Nanobody variants against an RNA-binding protein from Paracoccaceae

The target was an RNA-binding protein from Paracoccaceae: MAETPEPQALRLDKWLFHIRAFKTRGLAAARIEGGGVRVNGQPVRKPGRSIRPGDQITLSAKGQLRALRVIGLGVRRGPASEAQALYEDLDEG

The starting nanobody, numbered sequentially along its chain, was: QLQLVESGGGLVQAGGSMRLSCAASRNIGGLIVGWHRQAPGKQRELVAKIHLWVIDYADSVKGRFTISRDNTKNTVYLQMNSLKVEDTAVYYCAAFSYRESATYWGQGTQVTVSS

Computed backbone of the complex, before any changes:
Amino acid sequence: MAETPEPQALRLDKWLFHIRAFKTRGLAAARIEGGGVRVNGQPVRKPGRSIRPGDQITLSAKGQLRALRVIGLGVRRGPASEAQALYEDLDEG
Amino acid sequence: QLQLVESGGGLVQAGGSMRLSCAASRNIGGLIVGWHRQAPGKQRELVAKIHLWVIDYADSVKGRFTISRDNTKNTVYLQMNSLKVEDTAVYYCAAFSYRESATYWGQGTQVTVSS
Repeated sequence: MAETPEPQALRLDKWLFHIRAFKTRGLAAARIEGGGVRVNGQPVRKPGRSIRPGDQITLSAKGQLRALRVIGLGVRRGPASEAQALYEDLDEG
Repeated sequence: QLQLVESGGGLVQAGGSMRLSCAASRNIGGLIVGWHRQAPGKQRELVAKIHLWVIDYADSVKGRFTISRDNTKNTVYLQMNSLKVEDTAVYYCAAFSYRESATYWGQGTQVTVSS
């Protein structure tokens, strides 16, 4: 079997899990389905929506709103320092 | 680049409560922000941390301490309830930025719990 190439897109729920925005993938999916997430300005309710590096994710949860740019997709949910490498916080002035 | 200023410490009787505040000079919502403490003669230890919507606590404070944040004020809080003499320490706010490859520390605030 050839070595698996690095993915060019990832499901939104999995990416939110990789960046440690939620403790579980199920919680991420629930937030998306509840209408708290936008991709490039457009509301998204499908947890399986594909996203790519460069996309802007707007996330509203627990009374807080945050805009993030996708930097990387990640291959796993790693420690918090690895998670920070996958996004850029656009609300940081 | 980032200044953190702790406040709210002081003297409190065992069983009491106290809230610490950490005011940041800029938005820290994307950083790993936490509280550490150092008792006399002991190593600095993590008490609580928050990253995005995920919170972790040291076992010794679970159920008694609560970390929270107010991004509109660039402030992170530590609510400490049911305080014990063993909680006596200097409490430090810290923020880690992957992008800047840096950890920023406040100057610390003393918490003294008397019996």

All structures and outcomes were computed, so stronger and weaker describe predictions and not measured affinities.

Trial 1 changed isoleucine 55 to proline in the nanobody's CDR2, and the variant was expected to bind about as well as the starting design, which remained the reference. The starting design had no reliable placement on the target, so Ile55 offered no contacts for comparison. Pro55 only grazed target Lys23, which suggested that its rigid ring added little directly.

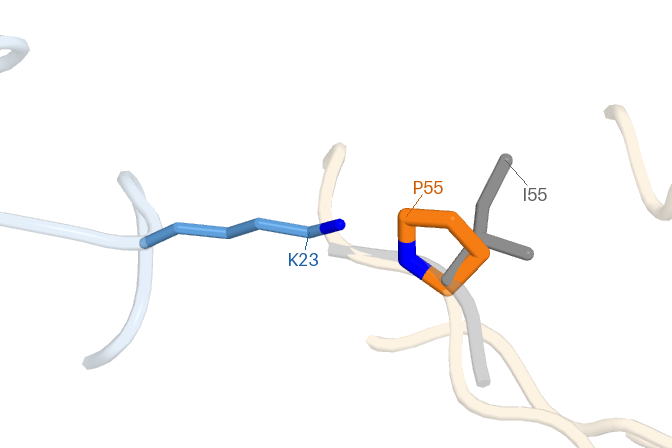
Isoleucine 55 to proline beside target Lys23, with the old side chain gray, the new one orange and the target blue. Dashes in these pictures mark polar contacts in a single prediction; the discussion ignores those that don't recur across predictions.

Trial 2 combined glycine 30 to leucine in CDR1 with valine 54 to glycine in CDR2, giving an expected weaker binder. Neither design was placed with confidence, so contacts could not explain the difference.

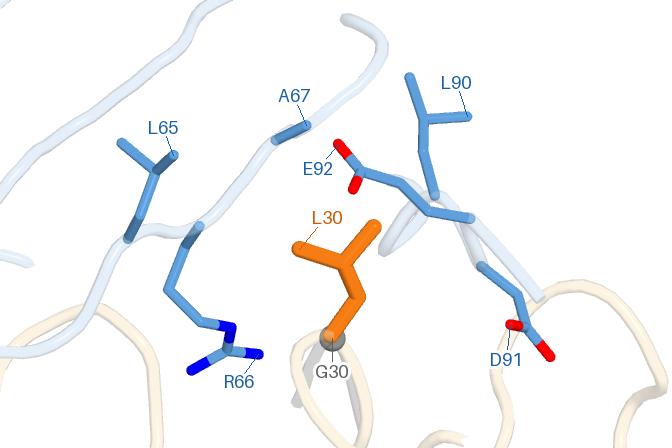
Glycine 30 to leucine near target Leu65, Arg66 and Leu90, with the old binder laid onto the new pose.

In trial 3, isoleucine 32 to valine in CDR1 and isoleucine 55 to valine in CDR2 left expected binding about the same, and neither was kept. Val32 brushed target Ala80 and Gln84, while the Val55 backbone hydrogen-bonded to target Lys23. Both mutations shortened a branched hydrophobic side chain, perhaps too small a chemical change to matter.

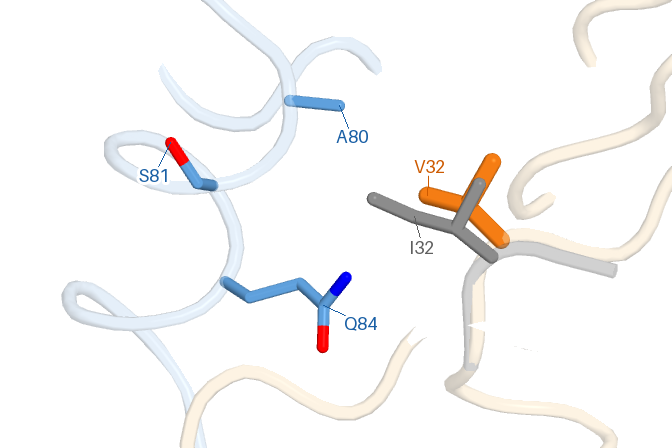
Isoleucine 32 to valine beside target Ala80, Ser81 and Gln84.

Trial 4 changed arginine 26 to asparagine in CDR1, and a weaker binder was expected. A long, positive side chain became short and neutral, but neither design had a dependable pose in which to trace the effect.

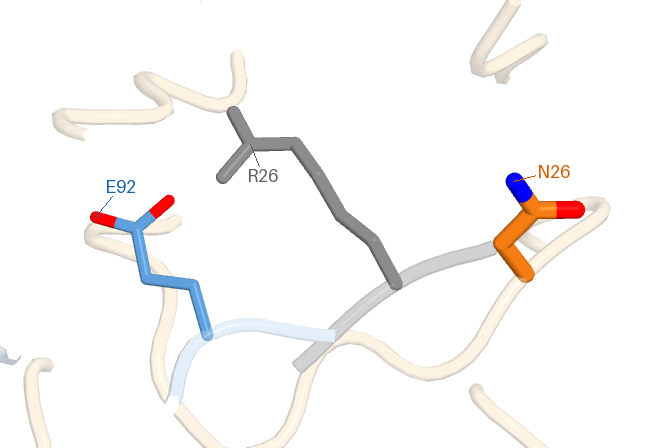
Arginine 26 to asparagine near target Glu92.

Trial 5 paired tryptophan 53 to glutamate in CDR2 with arginine 99 to leucine in CDR3, and was also expected to yield a weaker binder. The pair removed an aromatic ring and made the loops more negative. The placement remained uncertain, and neither mutation could be singled out.

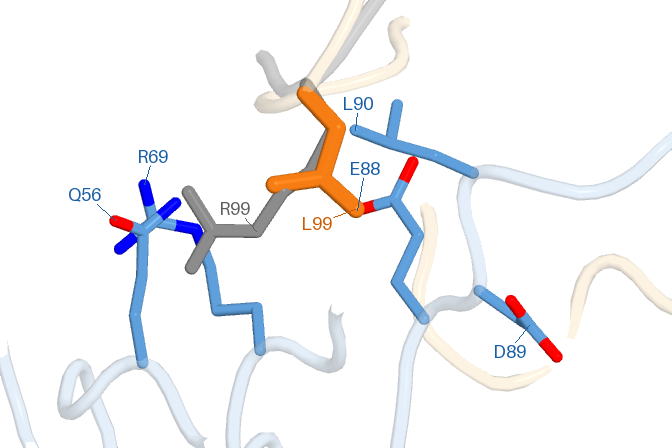
Arginine 99 to leucine near target Arg69, Glu88 and Leu90, with the old binder superimposed on the new pose.

Trial 6 introduced isoleucine 32 to glutamate in CDR1 and tryptophan 53 to phenylalanine in CDR2. This variant was expected to be a far stronger binder and became the reference. The nanobody now took a defined position, with Glu32 resting against Ala80 in a target helix. Phe53 formed a backbone-to-backbone hydrogen bond with target Ala21 and packed against target Ala21, Phe22, Leu59 and Ala61, a nonpolar patch suited to an aromatic ring. This trial alone did not separate the two mutations.

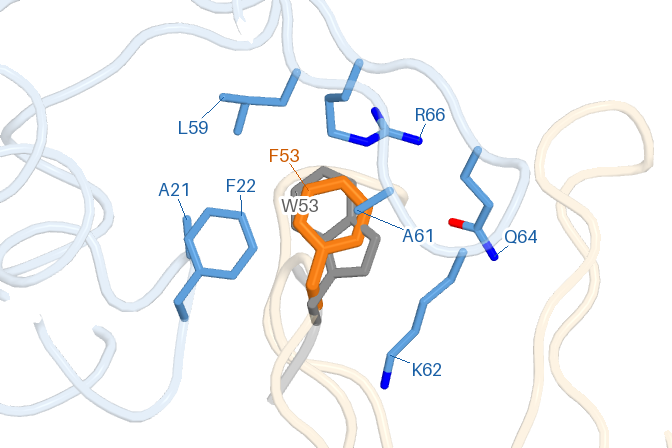
Tryptophan 53 to phenylalanine among target Ala21, Phe22, Leu59 and Ala61.

With glycine 30 to asparagine in CDR1 and tyrosine 98 to valine in CDR3, the trial 7 variant was expected to be a far weaker binder. In the reference, the Gly30 backbone hydrogen-bonded to Tyr87 and Asp89 on a target strand. Tyr98 lay along the target helix at Ser81, Gln84 and Ala85, with its backbone bonded to Gln84. The variant lost its defined placement, possibly because asparagine disturbed the close backbone approach or valine covered too little of the helix.

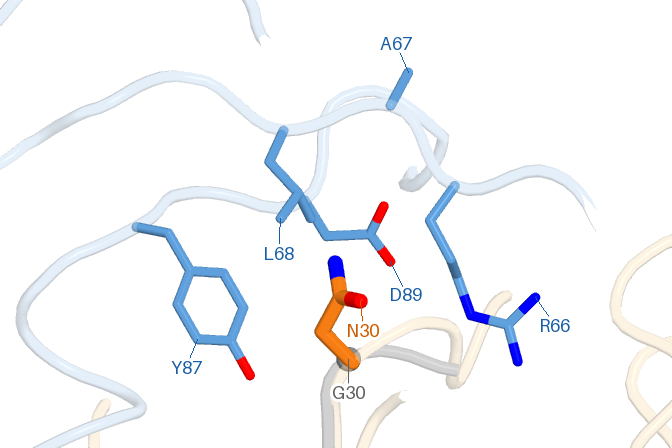
Glycine 30 to asparagine near target Arg66, Tyr87 and Asp89.

Trial 8 changed glycine 30 to leucine and leucine 31 to asparagine, and much weaker binding was expected. Leu31 had only lightly touched target Gln84, next to the backbone bonds made by Gly30. The variant could not be placed reliably, and either mutation may have reshaped this stretch of CDR1.

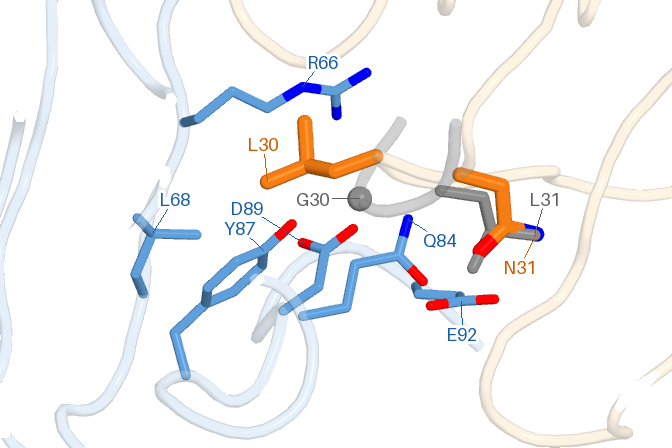
Glycine 30 to leucine and leucine 31 to asparagine near target Gln84, Tyr87 and Asp89.

Glycine 29 to valine in CDR1 and tyrosine 98 to serine in CDR3, tested in trial 9, gave an expected far weaker binder. Gly29 had just reached target Arg66 and Asp89, and Tyr98 had covered the target helix, but the variant had no dependable pose. Serine lacked the ring for that packing, while branched valine may have restricted a loop shape available to glycine.

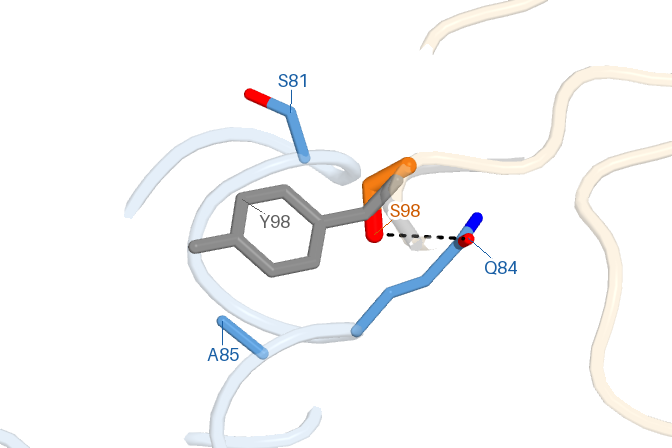
Tyrosine 98 to serine beside target Ser81, Gln84 and Ala85.

Trial 10 combined glycine 29 to tyrosine with glutamate 32 to tyrosine, and the expectation was a much weaker binder. The light contacts of Gly29 and the packing of Glu32 against target Ala80 gave way to an uncertain placement. One or both large rings may have crowded CDR1 against the target.

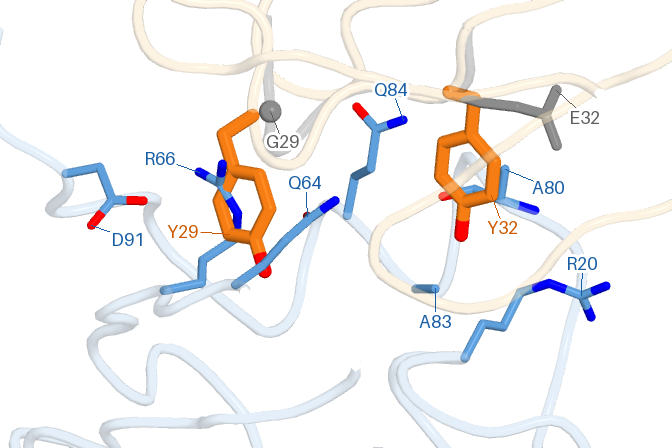
Glycine 29 to tyrosine and glutamate 32 to tyrosine near target Arg20, Arg66 and Ala80, with the variant laid onto the earlier design's pose.

Trial 11 changed phenylalanine 53 to tryptophan and isoleucine 55 to proline. The result was expected to be a stronger binder, and both mutations entered the reference. Trp53 retained packing against target Leu59 and Ala61, exchanged the Ala21 and Phe22 contacts for Lys62 and Arg66, and hydrogen-bonded to the Ala61 backbone. Its larger ring, with an NH group that phenylalanine lacks, plausibly allowed this. Pro55 made no steady contact where Ile55 had grazed target Lys23, and binder His51 gained packing against target Tyr87. The mutations' separate shares were unresolved.

This design differed from the trial 1 variant only in having Glu32, which pointed to glutamate as a major source of the predicted gain over the start. Its packing against target Ala80 did not explain so large an effect.

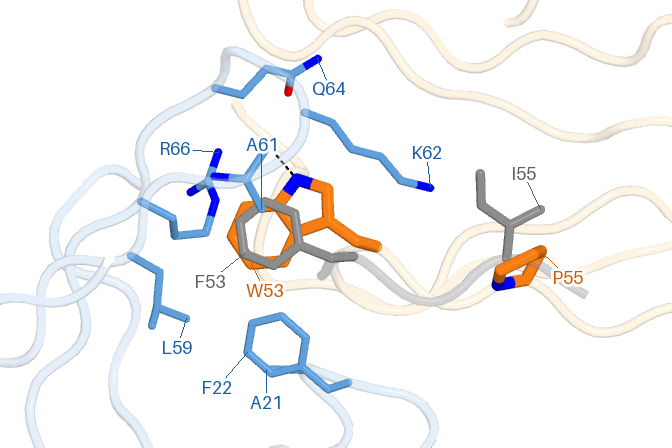
Phenylalanine 53 to tryptophan and isoleucine 55 to proline, with target Phe22, Leu59, Ala61, Lys62 and Arg66.

In trial 12, glycine 30 to asparagine and glutamate 100 to aspartate were expected to make a far weaker binder. Glu100 in CDR3 had sat near the like charge of target Glu92, and aspartate preserved that charge. With no reliable pose, the Gly30 bonds to target Tyr87 and Asp89 had no counterpart. As in trials 7 and 8, replacing this glycine was a plausible but unisolated cause.

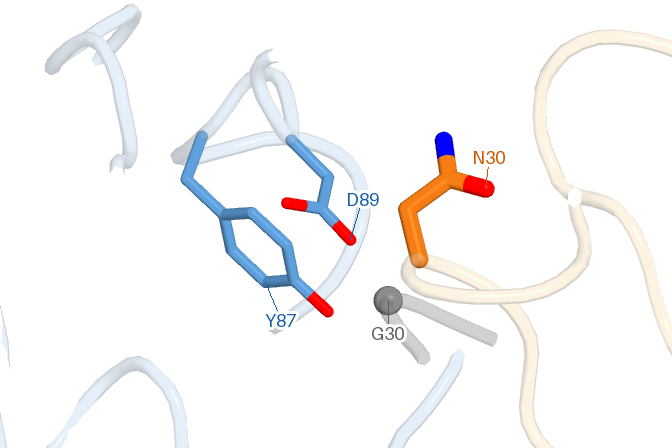
Glycine 30 to asparagine beside target Tyr87 and Asp89.

Trial 13 changed valine 54 to aspartate in CDR2, producing an expected stronger binder that became the reference. Val54 had packed against target Phe22 and Lys23. Asp54 kept those contacts and added salt bridges to Arg20, Lys23 and Arg77 in the target's loops, so the gain probably came from matching a positive cluster with a negative side chain. Nearby, binder His51 gained hydrogen bonds to the backbone of target Ile19 and Arg20, and the Trp53 backbone bonded to that of target Ala21.

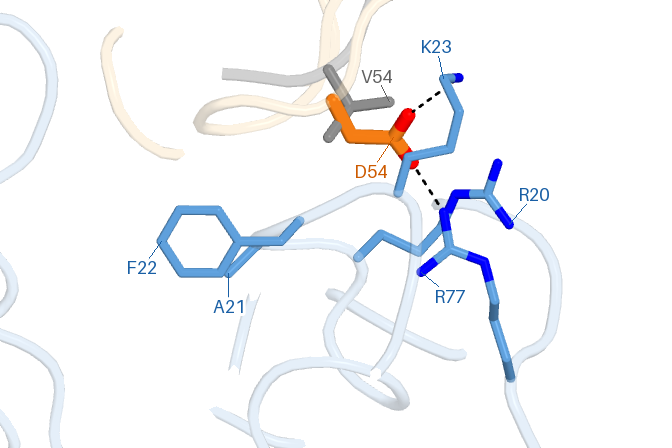
Valine 54 to aspartate among target Arg20, Phe22, Lys23 and Arg77.

Trial 14 paired glycine 29 to tyrosine with aspartate 54 to glutamine, and a far weaker binder was expected. The variant had no secure placement. Neutral glutamine could not reproduce the Asp54 salt bridges, although tyrosine may also have been too bulky where Gly29 had skimmed target Arg66 and Asp89.

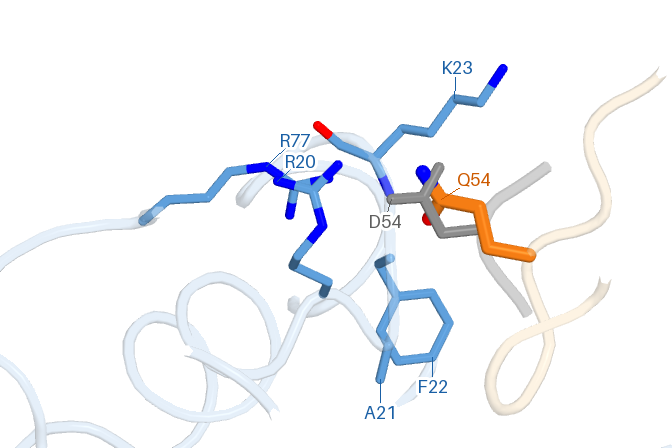
Aspartate 54 to glutamine among target Arg20, Phe22, Lys23 and Arg77.

For trial 15, asparagine 27 to lysine in CDR1 and histidine 51 to tryptophan in CDR2 gave much weaker expected binding. Asn27 had hydrogen-bonded to target Arg66 and the Asp91 backbone. His51 had packed against target Arg20 and Tyr87 while bonding to Tyr87 and the Ile19 and Arg20 backbone. The pose became uncertain, perhaps because lysine repelled target Arg66 or tryptophan did not fit the histidine's polar site.

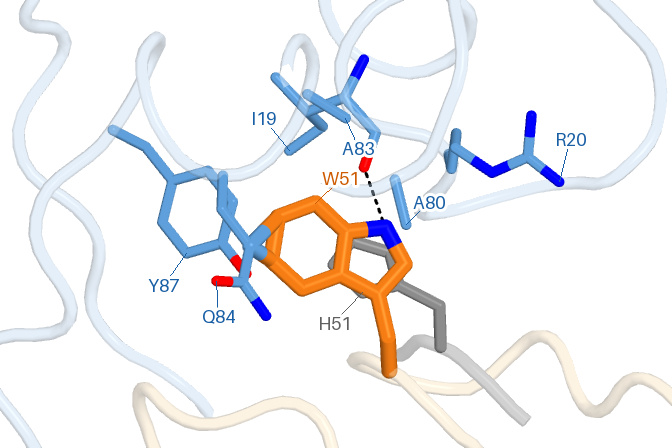
Histidine 51 to tryptophan among target Ile19, Arg20, Gln84 and Tyr87.

Trial 16 changed leucine 31 to serine, which alone was expected to make a far weaker binder. Both residues only brushed target Gln84 and Glu92, so direct contacts did not explain the loss. Elsewhere, hydrogen bonds disappeared between Asn27 and target Arg66, Gly30 and target Tyr87, and His51 and target Ile19. Asn27 gained a backbone bond to target Gly93, and His51 gained packing against target Ala80 and Gln84. These shifts suggested that leucine helped hold the binding loops in position.

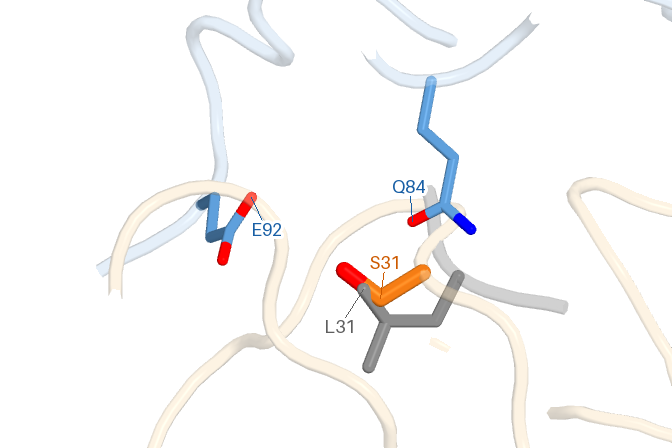
Leucine 31 to serine near target Gln84 and Glu92.

Trial 17 combined histidine 51 to aspartate with tyrosine 98 to phenylalanine, and the variant was expected to be a much weaker binder. It could not be placed with confidence. Phenylalanine lost the hydroxyl but kept a ring for the target helix, whereas aspartate lacked the ring and hydrogen-bond donors that His51 had offered target Ile19, Arg20 and Tyr87. Position 51 thus seemed the likelier cause, though neither mutation was tested alone.

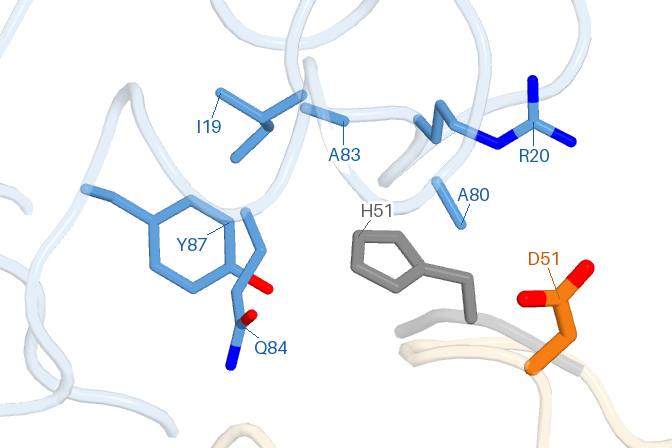
Histidine 51 to aspartate among target Ile19, Arg20, Gln84 and Tyr87.

The best design overall came from trial 13 and was expected to be a far stronger binder than the start. It carried isoleucine 32 to glutamate, valine 54 to aspartate and isoleucine 55 to proline, with the original Trp53 restored.

Its sequence was: QLQLVESGGGLVQAGGSMRLSCAASRNIGGLEVGWHRQAPGKQRELVAKIHLWDPDYADSVKGRFTISRDNTKNTVYLQMNSLKVEDTAVYYCAAFSYRESATYWGQGTQVTVSS

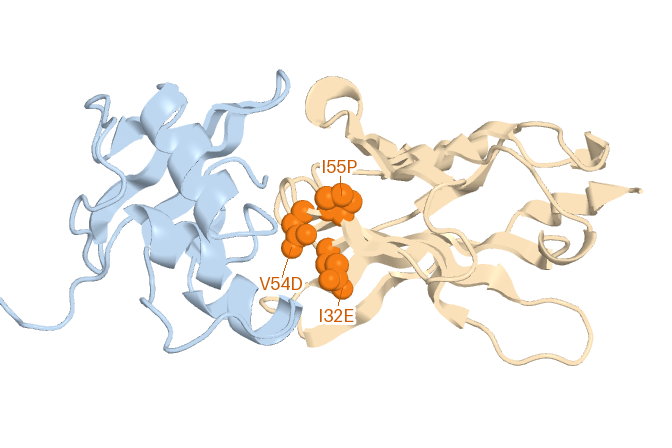
The whole final complex, with the target pale blue, the binder pale orange and the side chains that differ from the start as orange spheres.

The predictions favored a CDR2 that matched both the target's nonpolar patch and its positive loops. This meant hydrophobic Leu52 against target Ile19, Ala21 and Tyr87, a large aromatic Trp53 around target Phe22, Leu59 and Ala61, and a compact, hydrogen-bonding His51. Acidic Asp54 met target Arg20, Lys23 and Arg77, while binder Asp56 and the Pro55 backbone also engaged Lys23.

In CDR1, the predictions favored glutamate at 32, hydrophobic leucine at 31 and glycines at 29 and 30, with polar Asn27 bonded to target Arg66 and positive Arg26 paired with target Glu92. In CDR3, aromatic Phe96 and Tyr98 covered the target helix around Gln84, and Arg99 bonded to the backbone of target Gln84, Ala85 and Tyr87. Positions 52, 56 and 96 were never varied, so their roles rested on modelled contacts alone.

The clearest mutations to avoid were leucine 31 to serine and, in the starting design, arginine 26 to asparagine. On the less direct evidence of paired mutations, the predictions also disfavored adding side chains at 29 or 30, replacing His51, removing the rings at 53 or 98, and neutralizing Asp54 or Arg99.